A small alanine on a helix of the target lies at the heart of this site, with lysines and a glutamate to one side, an aspartate-bearing loop to the other, and a greasy patch on another helix nearby. The target is a Myb-like domain-containing protein from flowering plants (Mesangiospermae), possibly just one domain of it, and the binder is an antibody Fv. Every structure and binding effect described here comes from computation, not experiment.

Target sequence: MSSSQSQGSTGTWTAKQNKAFEKALAVYDMDTPDRWSNIAKAVGGNKTAEEVKRHYDILVHDILFIESGGVPFPNYKDH

Starting antibody: VH: QVQLTESGPGLVAPSQSLSITCTVSGFSLALLPMHWVRQPPGKGLEWLVVIIFDGDAEYNSALKSRLSISKDNSKSQVFLKMNSLQTDDTAMYYCARLAGTNYWGQGTTLTVSS VL: DIELTQSPATLSVTPGDSVSLSCRASQSISKNLHWYQQKSHESPRLLIKYATTLESGIPSRFSGSGSGTDFTLSINSVETEDFGMYFCQQANTLVRTFGGGTKLEIK

Backbone model:
Amino acid sequence: MSSSQSQGSTGTWTAKQNKAFEKALAVYDMDTPDRWSNIAKAVGGNKTAEEVKRHYDILVHDILFIESGGVPFPNYKDH
Amino acid sequence: QVQLTESGPGLVAPSQSLSITCTVSGFSLALLPMHWVRQPPGKGLEWLVVIIFDGDAEYNSALKSRLSISKDNSKSQVFLKMNSLQTDDTAMYYCARLAGTNYWGQGTTLTVSS
Amino acid sequence: DIELTQSPATLSVTPGDSVSLSCRASQSISKNLHWYQQKSHESPRLLIKYATTLESGIPSRFSGSGSGTDFTLSINSVETEDFGMYFCQQANTLVRTFGGGTKLEIK
């Protein structure tokens, strides 16, 4: 069985990490070179640029789904 | 089409409070930070505050004790409140999206005069 | 806080002249500096983002240079529509700072 892990092993985000993520999104925008790497550094050493981008994509999908009249996902605190 | 529109009281007496609203359209307020910037007549631009996704804010340190910001994502509105107004708070007040493509409202004038 | 010092305060020029406007930061901001134009009774208009990148729809006579603490906005052959105020703005942190501005006026 492969046990290799190309990045941090968990997709779990703490409240502190989510706050750092949101602040970093306000600093590093769509035109910022290496946006996701910069945000990953701001969030914490375990998160990669790829994990940060995925986290953002999920956030955007959840917000747009709710705004279109969809039902909340199981994590209702993140809209 | 992105639009930002400020509305406020126009004329306020000293020591009272400012309450101004920015109404946005053309994008989700839940997805982008929003800023307030002011400009006294004939003077430069002064950044006031940013509100980010979950309602957290960072304030101009010189004005922090008098400012508060909030938003209602469902109404697409951002609210700025400033207490203890003085005559040197007279300015044009702008809401702005300062990331990526910039959008500024037309501004709303506040005059603080007795 | 990061301070931005713009110079000169006023530039008086004739249309057709080429000019440079300076913005100096109190500490390194890498290339996280934007340039705005503001004409009388208008909202600011983004010209240059990240020190050197021309915003869509802005004439190519505008250009930006610099990194770290010293930044320059250049206008090659000023046109009559270019007169007004120019502000730099740092975007290195959540807190933003504007420079004091340079007024570009007709000689």
């Amino acid at each position: 069985m492969s046990s290799s892990q190309s990045q941090g092993s968990t997709g779990t985000w703490t409240a502190k990490q989510n706050k750092a993520f949101e602040k970093a999104l306000a600093v590093y925008d769509m035109d910022t070179p290496d946006r996701w790497s910069n945000i990953a550094k701001a969030v914490g050493g375990n998160k990669t640029a790829e994990e940060v981008k995925r986290h953002y994509d999920i956030l955007v999908h959840d917000i747009l789904f709710i705004e279109s009249g969809g039902v909340p996902f199981p994590n209702y605190k993140d809209h | 089409q992105v639009q930002l529109t400020e509305s406020g009281p126009g004329l306020v007496a000293p020591s009272q409070s400012l309450s101004i609203t920015c109404t946005v359209s053309g994008f989700s307020l839940a997805l982008l930070p929003m800023h307030w910037v002011r400009q006294p007549p004939g003077k430069g631009l002064e950044w006031l505050v940013v509100i980010i996704f979950d309602g957290d804010a960072e304030y101009n340190s010189a004005l922090k004790s008098r400012l508060s910001i909030s938003k209602d994502n469902s109404k697409s509105q951002v609210f700025l409140k400033m207490n203890s107004l003085q005559t040197d708070d007279t300015a044009m007040y702008y809401c702005a999206r300062l990331a990526g493509t910039n959008y500024w409202g037309q501004g709303t004038t506040l005059t603080v005069s007795s | 806080d990061i301070e931005l010092t713009q110079s000169p305060a006023t530039l008086s020029v004739t249309p057709g002249d080429s000019v440079s406007l300076s913005c100096r930061a109190s500490q390194s901001i890498s290339k996280n500096l934007h340039w705005y134009q503001q004409k009388s009774h208008e909202s600011p208009r983004l010209l240059i983002k990240y020190a050197t990148t021309l915003e869509s729809g802005i004439p190519s006579r505008f250009s930006g240079s610099g990194s770290g603490t010293d930044f320059t906005l250049s206008i090659n052959s000023v046109e009559t529509e270019d007169f007004g105020m120019y502000f730099c703005q740092q975007a290195n942190t959540l807190v933003r700072t504007f420079g004091g501005g340079t007024k570009l006026e007709i000689k």

Numbering runs sequentially along each chain, not by an antibody scheme. Residues marked heavy or light belong to the antibody. Each variant is compared with the parent, the best design up to that point, beginning with the starting antibody.

What comes of pairing heavy D56Q with light A91G? Heavy D56, in CDR-H2, forms a salt bridge with target K19, while light A91, in CDR-L3, only grazes target V27.

Result: No real change in binding is expected, and the parent stays. The glutamine merely brushes target K19, E22 and K23, and the glycine still grazes V27. Light Y50 gains contact with target P33, while light K49 rests less closely against target D31. The salt bridge may be dispensable, or these shifts may offset its loss.

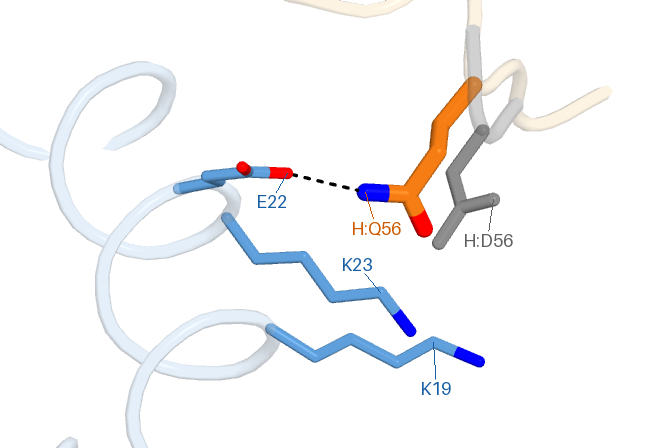
Heavy D56Q beside target K19, E22 and K23, with the old side chain gray, the new one orange and target residues blue. These views use one predicted model apiece and draw its polar contacts as dashes; the description keeps to bonds found in a majority of the models.

How does heavy G100P fare? This CDR-H3 glycine lightly skims target loop residues D29, M30 and D31.

Result: The replacement is expected to hurt, so it is dropped. Proline lies against target M30, and heavy L31 picks up target L59. Those gains do not explain the setback, but proline stiffens the backbone and removes its amide hydrogen, which may suit this loop poorly.

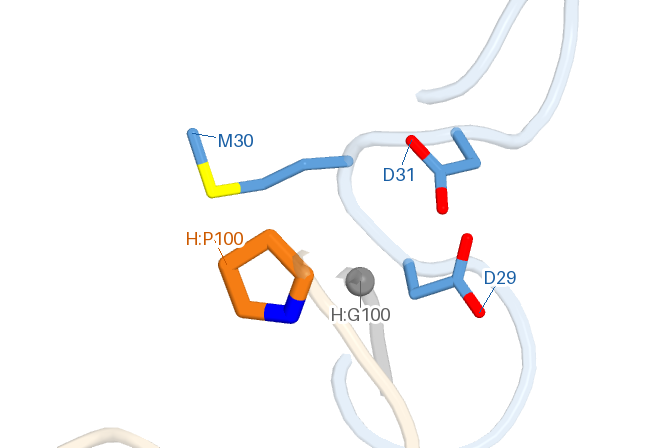
Heavy G100P with target D29, M30 and D31.

What about heavy L32N, at a CDR-H1 position that has no steady contact with the target?

Result: This one is expected to help, and it becomes the parent. The asparagine makes no lasting target contact either, so the contacts offer no explanation. An effect on the shape of CDR-H1 is possible.

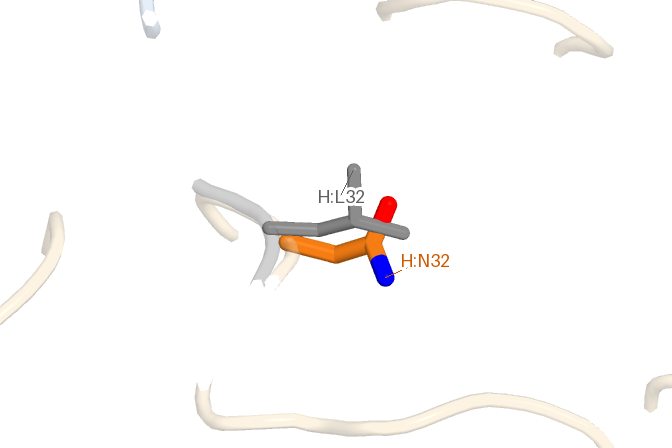
Heavy L32N, with no target residue near enough to be drawn.

What follows from light L94E? The CDR-L3 leucine rests against target K23, A26 and V27.

Result: It is expected to hurt badly, and the parent stands. Glutamate keeps only target A26 and forms no salt bridge with K23. Alanine, valine and the hydrocarbon stem of a lysine make a largely nonpolar surface, probably a costly place for an unpaired charge.

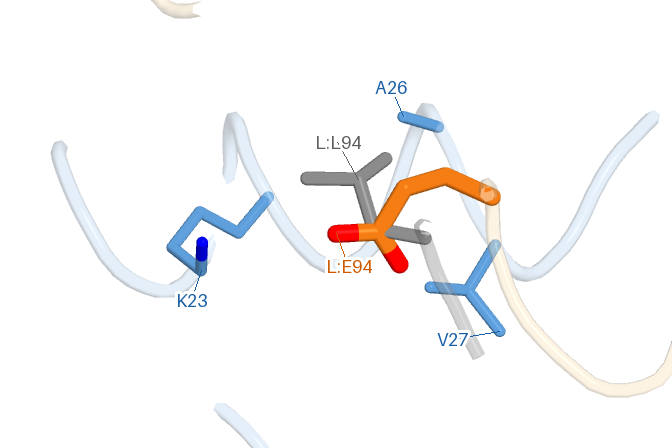
Light L94E with target K23, A26 and V27.

How do heavy G100N and light N92Q do together? In the current parent, the glycine's backbone hydrogen-bonds to target D29, and light N92, in CDR-L3, just reaches target V27.

Result: The pair is expected to hurt and is set aside. Heavy N100 keeps the backbone bond and settles against target D29, M30 and D31, while light Q92 remains marginal. The added contact brings no net gain, and the blame cannot be assigned to either replacement.

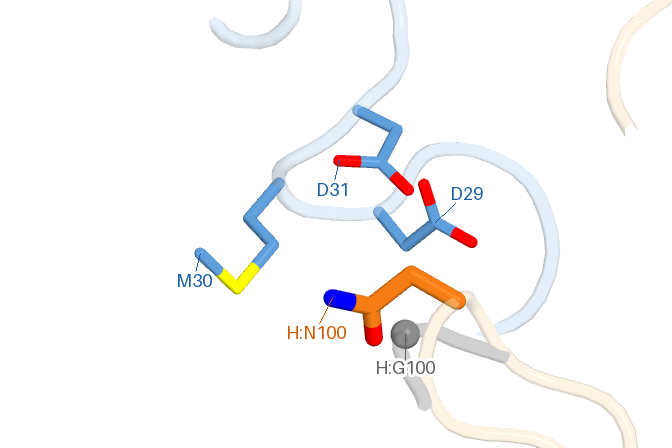
Heavy G100N with target D29, M30 and D31.

What happens with heavy D56N plus light L94Y? The aspartate lies against target K19 in a salt bridge, and the leucine covers target K23, A26 and V27.

Result: Predicted binding is hurt severely, so neither is kept. Heavy N56 loses steady contact, and light Y94 holds target K23 and V27 but not A26. Heavy I52 also slips off A26, and heavy A30 off target I63. The bulky ring may unseat the antibody, though the lost salt bridge could contribute.

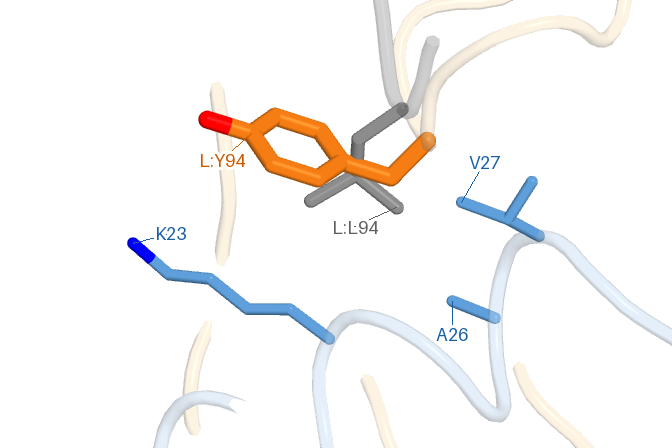
Light L94Y with target K23, A26 and V27.

And when light L94Y comes with heavy I52L? The CDR-H2 isoleucine touches target E22, K23 and A26, sharing the last two with light L94, which also reaches V27.

Result: This variant, too, is expected to hurt greatly, and the parent is unchanged. The tyrosine retains only target K23, and heavy L52 hardly reaches K23 and A26. Tyrosine is common to this variant and the previous one, making it the likelier culprit, although it is not tested alone.

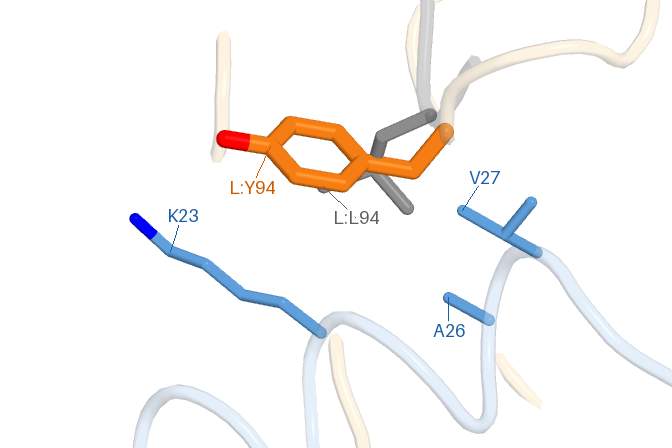
Light L94Y, here paired with heavy I52L, beside target K23, A26 and V27.

What does heavy F53R do? The CDR-H2 phenylalanine lies against target E22, L25 and L59.

Result: Arginine is expected to help, and the variant takes over as parent. It gives up target L25, keeps L59 and forms a salt bridge with E22. Its long stem and charged tip seem suited to a spot where nonpolar surface meets an acid, especially as heavy D54 puts another negative charge close to E22.

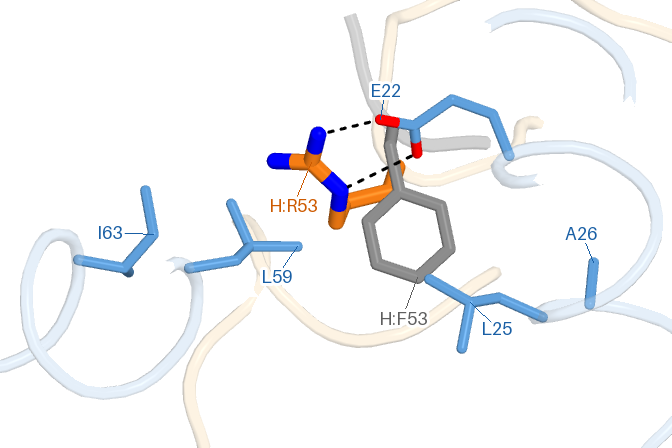
Heavy F53R with target E22, L25, A26, L59 and I63.

How does light L94Q compare with the leucine, which sits on target K23, A26 and V27?

Result: It is expected to hurt and is not carried forward. Glutamine makes only glancing contact with those residues. Since it is uncharged and not much larger than leucine, the likely problem is a polar tip on a surface that favors hydrocarbon.

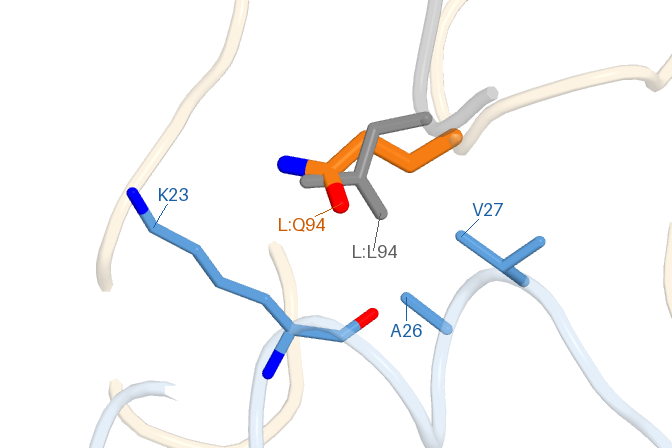
Light L94Q with target K23, A26 and V27.

What is the effect of heavy L31N? This CDR-H1 leucine meets the greasy patch of target V60, I63 and L64.

Result: Binding is expected to stay about level, and the parent keeps its leucine. Asparagine holds target V60 and I63 but loses L64. Heavy R53 shifts from target L59 toward E22, heavy D54 no longer crowds that glutamate, and light Y50 leans onto target D29. The position appears to tolerate a small polar residue, perhaps aided by these adjustments.

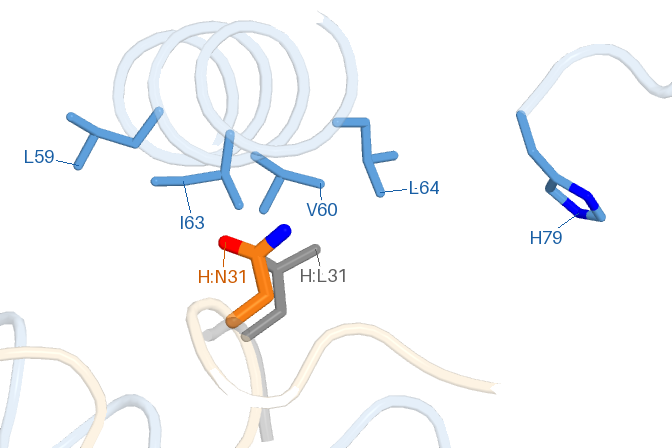
Heavy L31N with target L59, V60, I63, L64 and H79.

What about light Y50S? The CDR-L2 tyrosine hydrogen-bonds to target D29 and T32 and lies against D31 and T32.

Result: The expected effect is about neutral, so tyrosine stays. Serine only skims target D31. The backbone bond of heavy G100 moves from target D29 to D31, and heavy I52 loses target K23. The target loop may be adaptable enough that the tyrosine matters less than its contacts suggest.

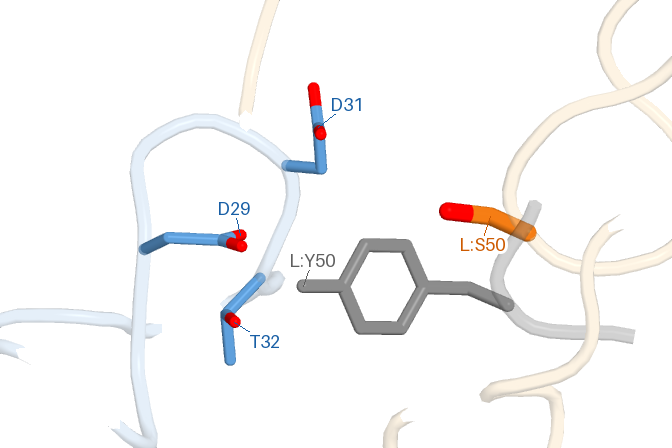
Light Y50S with target D29, D31 and T32.

Where do heavy L31Y and light N92S lead? Heavy L31 rests on target V60, I63 and L64, and light N92 is at the fringe of target V27.

Result: Together they are expected to hurt, and both are discarded. The tyrosine keeps the patch and extends to target H79, while the serine stays at the fringe. The contacts do not account for the outcome, and either replacement could be responsible.

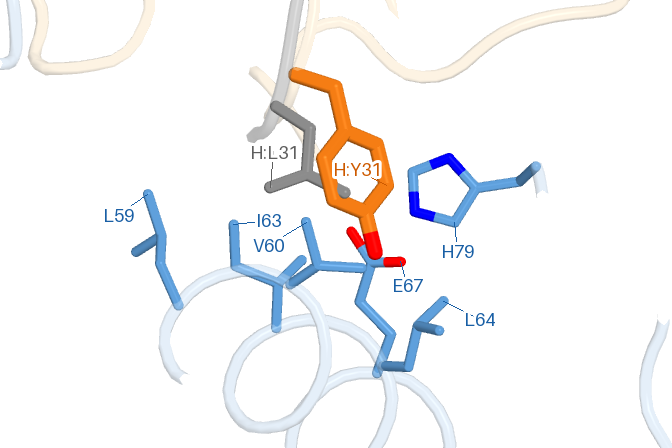
Heavy L31Y with target L59, V60, I63, L64, E67 and H79.

How does heavy I52Y turn out, given that the isoleucine contacts target E22, K23 and A26?

Result: The replacement is expected to hurt a great deal, leaving the parent in place. Tyrosine keeps target K23 and A26 but loses E22. Light Y50 gains contact with target D29, but light L94 comes off A26. The ring is probably too large for the space beside that alanine and displaces its neighbor.

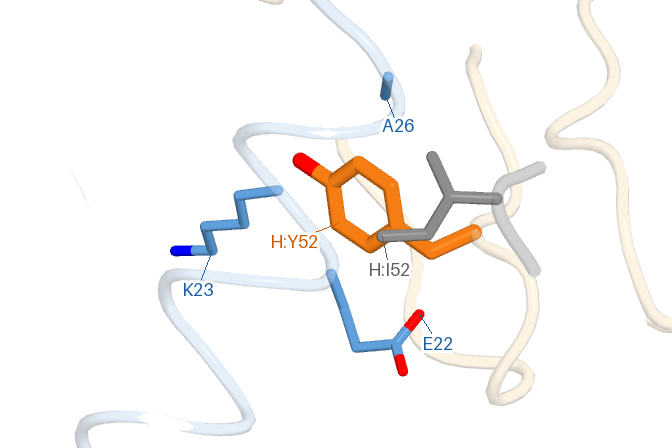
Heavy I52Y with target E22, K23 and A26.

What do heavy G100Q and light Y50K bring? The glycine's backbone bonds to target D29, and the tyrosine bonds to target D29 and T32 while touching D31 and T32.

Result: The combination is expected to hurt and goes no further. Glutamine meets target M30 and D31 but loses the backbone bond, and lysine keeps only the bond to T32, with no salt bridge. Heavy A99 also leaves target D29. Loosening the hold on D29 may be the cost, with both replacements possibly involved.

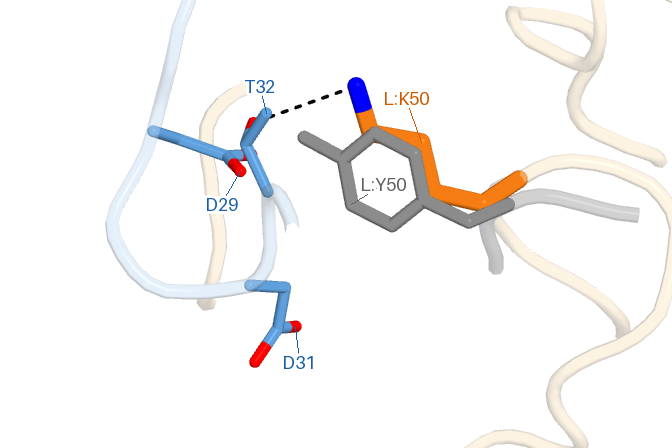
Light Y50K with target D29, D31 and T32.

What happens when heavy I52L is joined by light E55Q? The isoleucine touches target E22, K23 and A26, whereas the CDR-L2 glutamate has no stable target contact.

Result: The pair is expected to help, giving a new parent. Leucine keeps target E22 and K23, and glutamine stays out of contact. Light K49 gains a salt bridge to target D29, heavy R53 lies closer against target E22, and heavy D54's charge no longer crowds it. Removing an acid may free light K49 for the target's acidic loop, but neither replacement can be credited alone. Leucine's tolerance here also strengthens the suspicion against light L94Y in their earlier pairing.

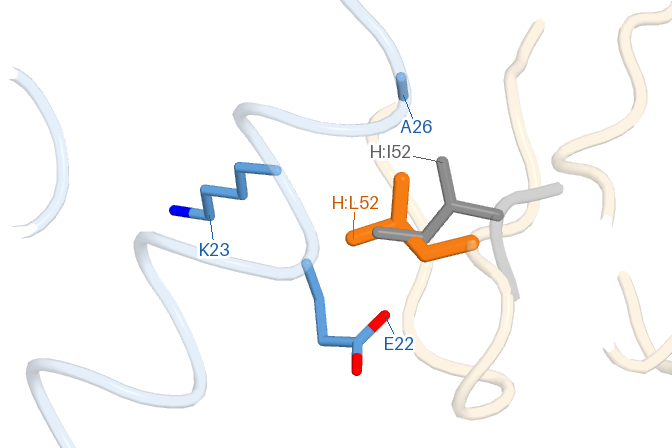
Heavy I52L with target E22, K23 and A26.

How does heavy G100M fare in this parent, where the glycine's backbone still bonds to target D29?

Result: Methionine is expected to hurt, so glycine remains. The backbone bond survives and the side chain reaches target M30, so lost contact is not the cause. Every variant that replaces this glycine falls behind, suggesting that CDR-H3 needs its flexibility or small size.

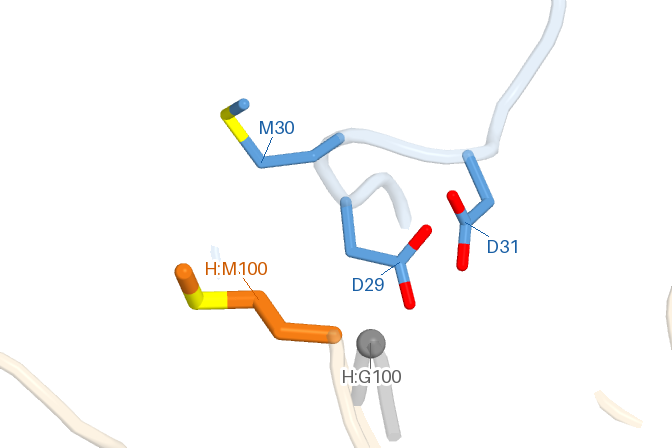
Heavy G100M with target D29, M30 and D31.

The best design overall carries heavy L32N, I52L and F53R with light E55Q. It is predicted to bind far better than the starting antibody, and its interface is modelled with confidence.

Final antibody: VH: QVQLTESGPGLVAPSQSLSITCTVSGFSLALNPMHWVRQPPGKGLEWLVVILRDGDAEYNSALKSRLSISKDNSKSQVFLKMNSLQTDDTAMYYCARLAGTNYWGQGTTLTVSS VL: DIELTQSPATLSVTPGDSVSLSCRASQSISKNLHWYQQKSHESPRLLIKYATTLQSGIPSRFSGSGSGTDFTLSINSVETEDFGMYFCQQANTLVRTFGGGTKLEIK

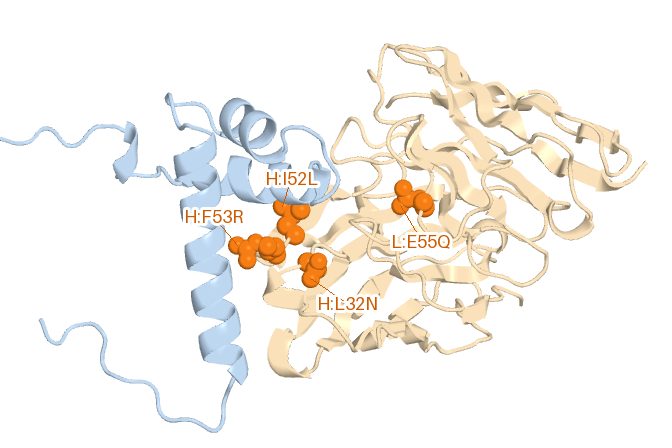
The whole final complex, with the target pale blue, the antibody pale orange and side chains that differ from the start as orange spheres.

The predictions favor medium-sized aliphatic side chains around target K23, A26 and V27: leucine at light 94, and leucine or isoleucine at heavy 52. Heavy P33 and light R96 complete the hold on A26, though neither is varied. Target E22 favors a long, positive side chain at heavy 53, while heavy D54 and D56 pair with target K19 in the final model.

At the loop around target D29 and D31, the models favor glycine at heavy 100, with framework residue light K49 supplying positive charge. Light 50 accepts tyrosine or serine, and heavy 31 accepts leucine or asparagine against target V60 and I63, near the hydrogen bond from heavy S28 to target E67. Away from direct contact, asparagine is favored at heavy 32, and possibly glutamine at light 55. The predictions argue against polar or acidic residues at light 94, tyrosine at heavy 52 and probably at light 94, and side chains added at heavy 100 for the sake of extra contact.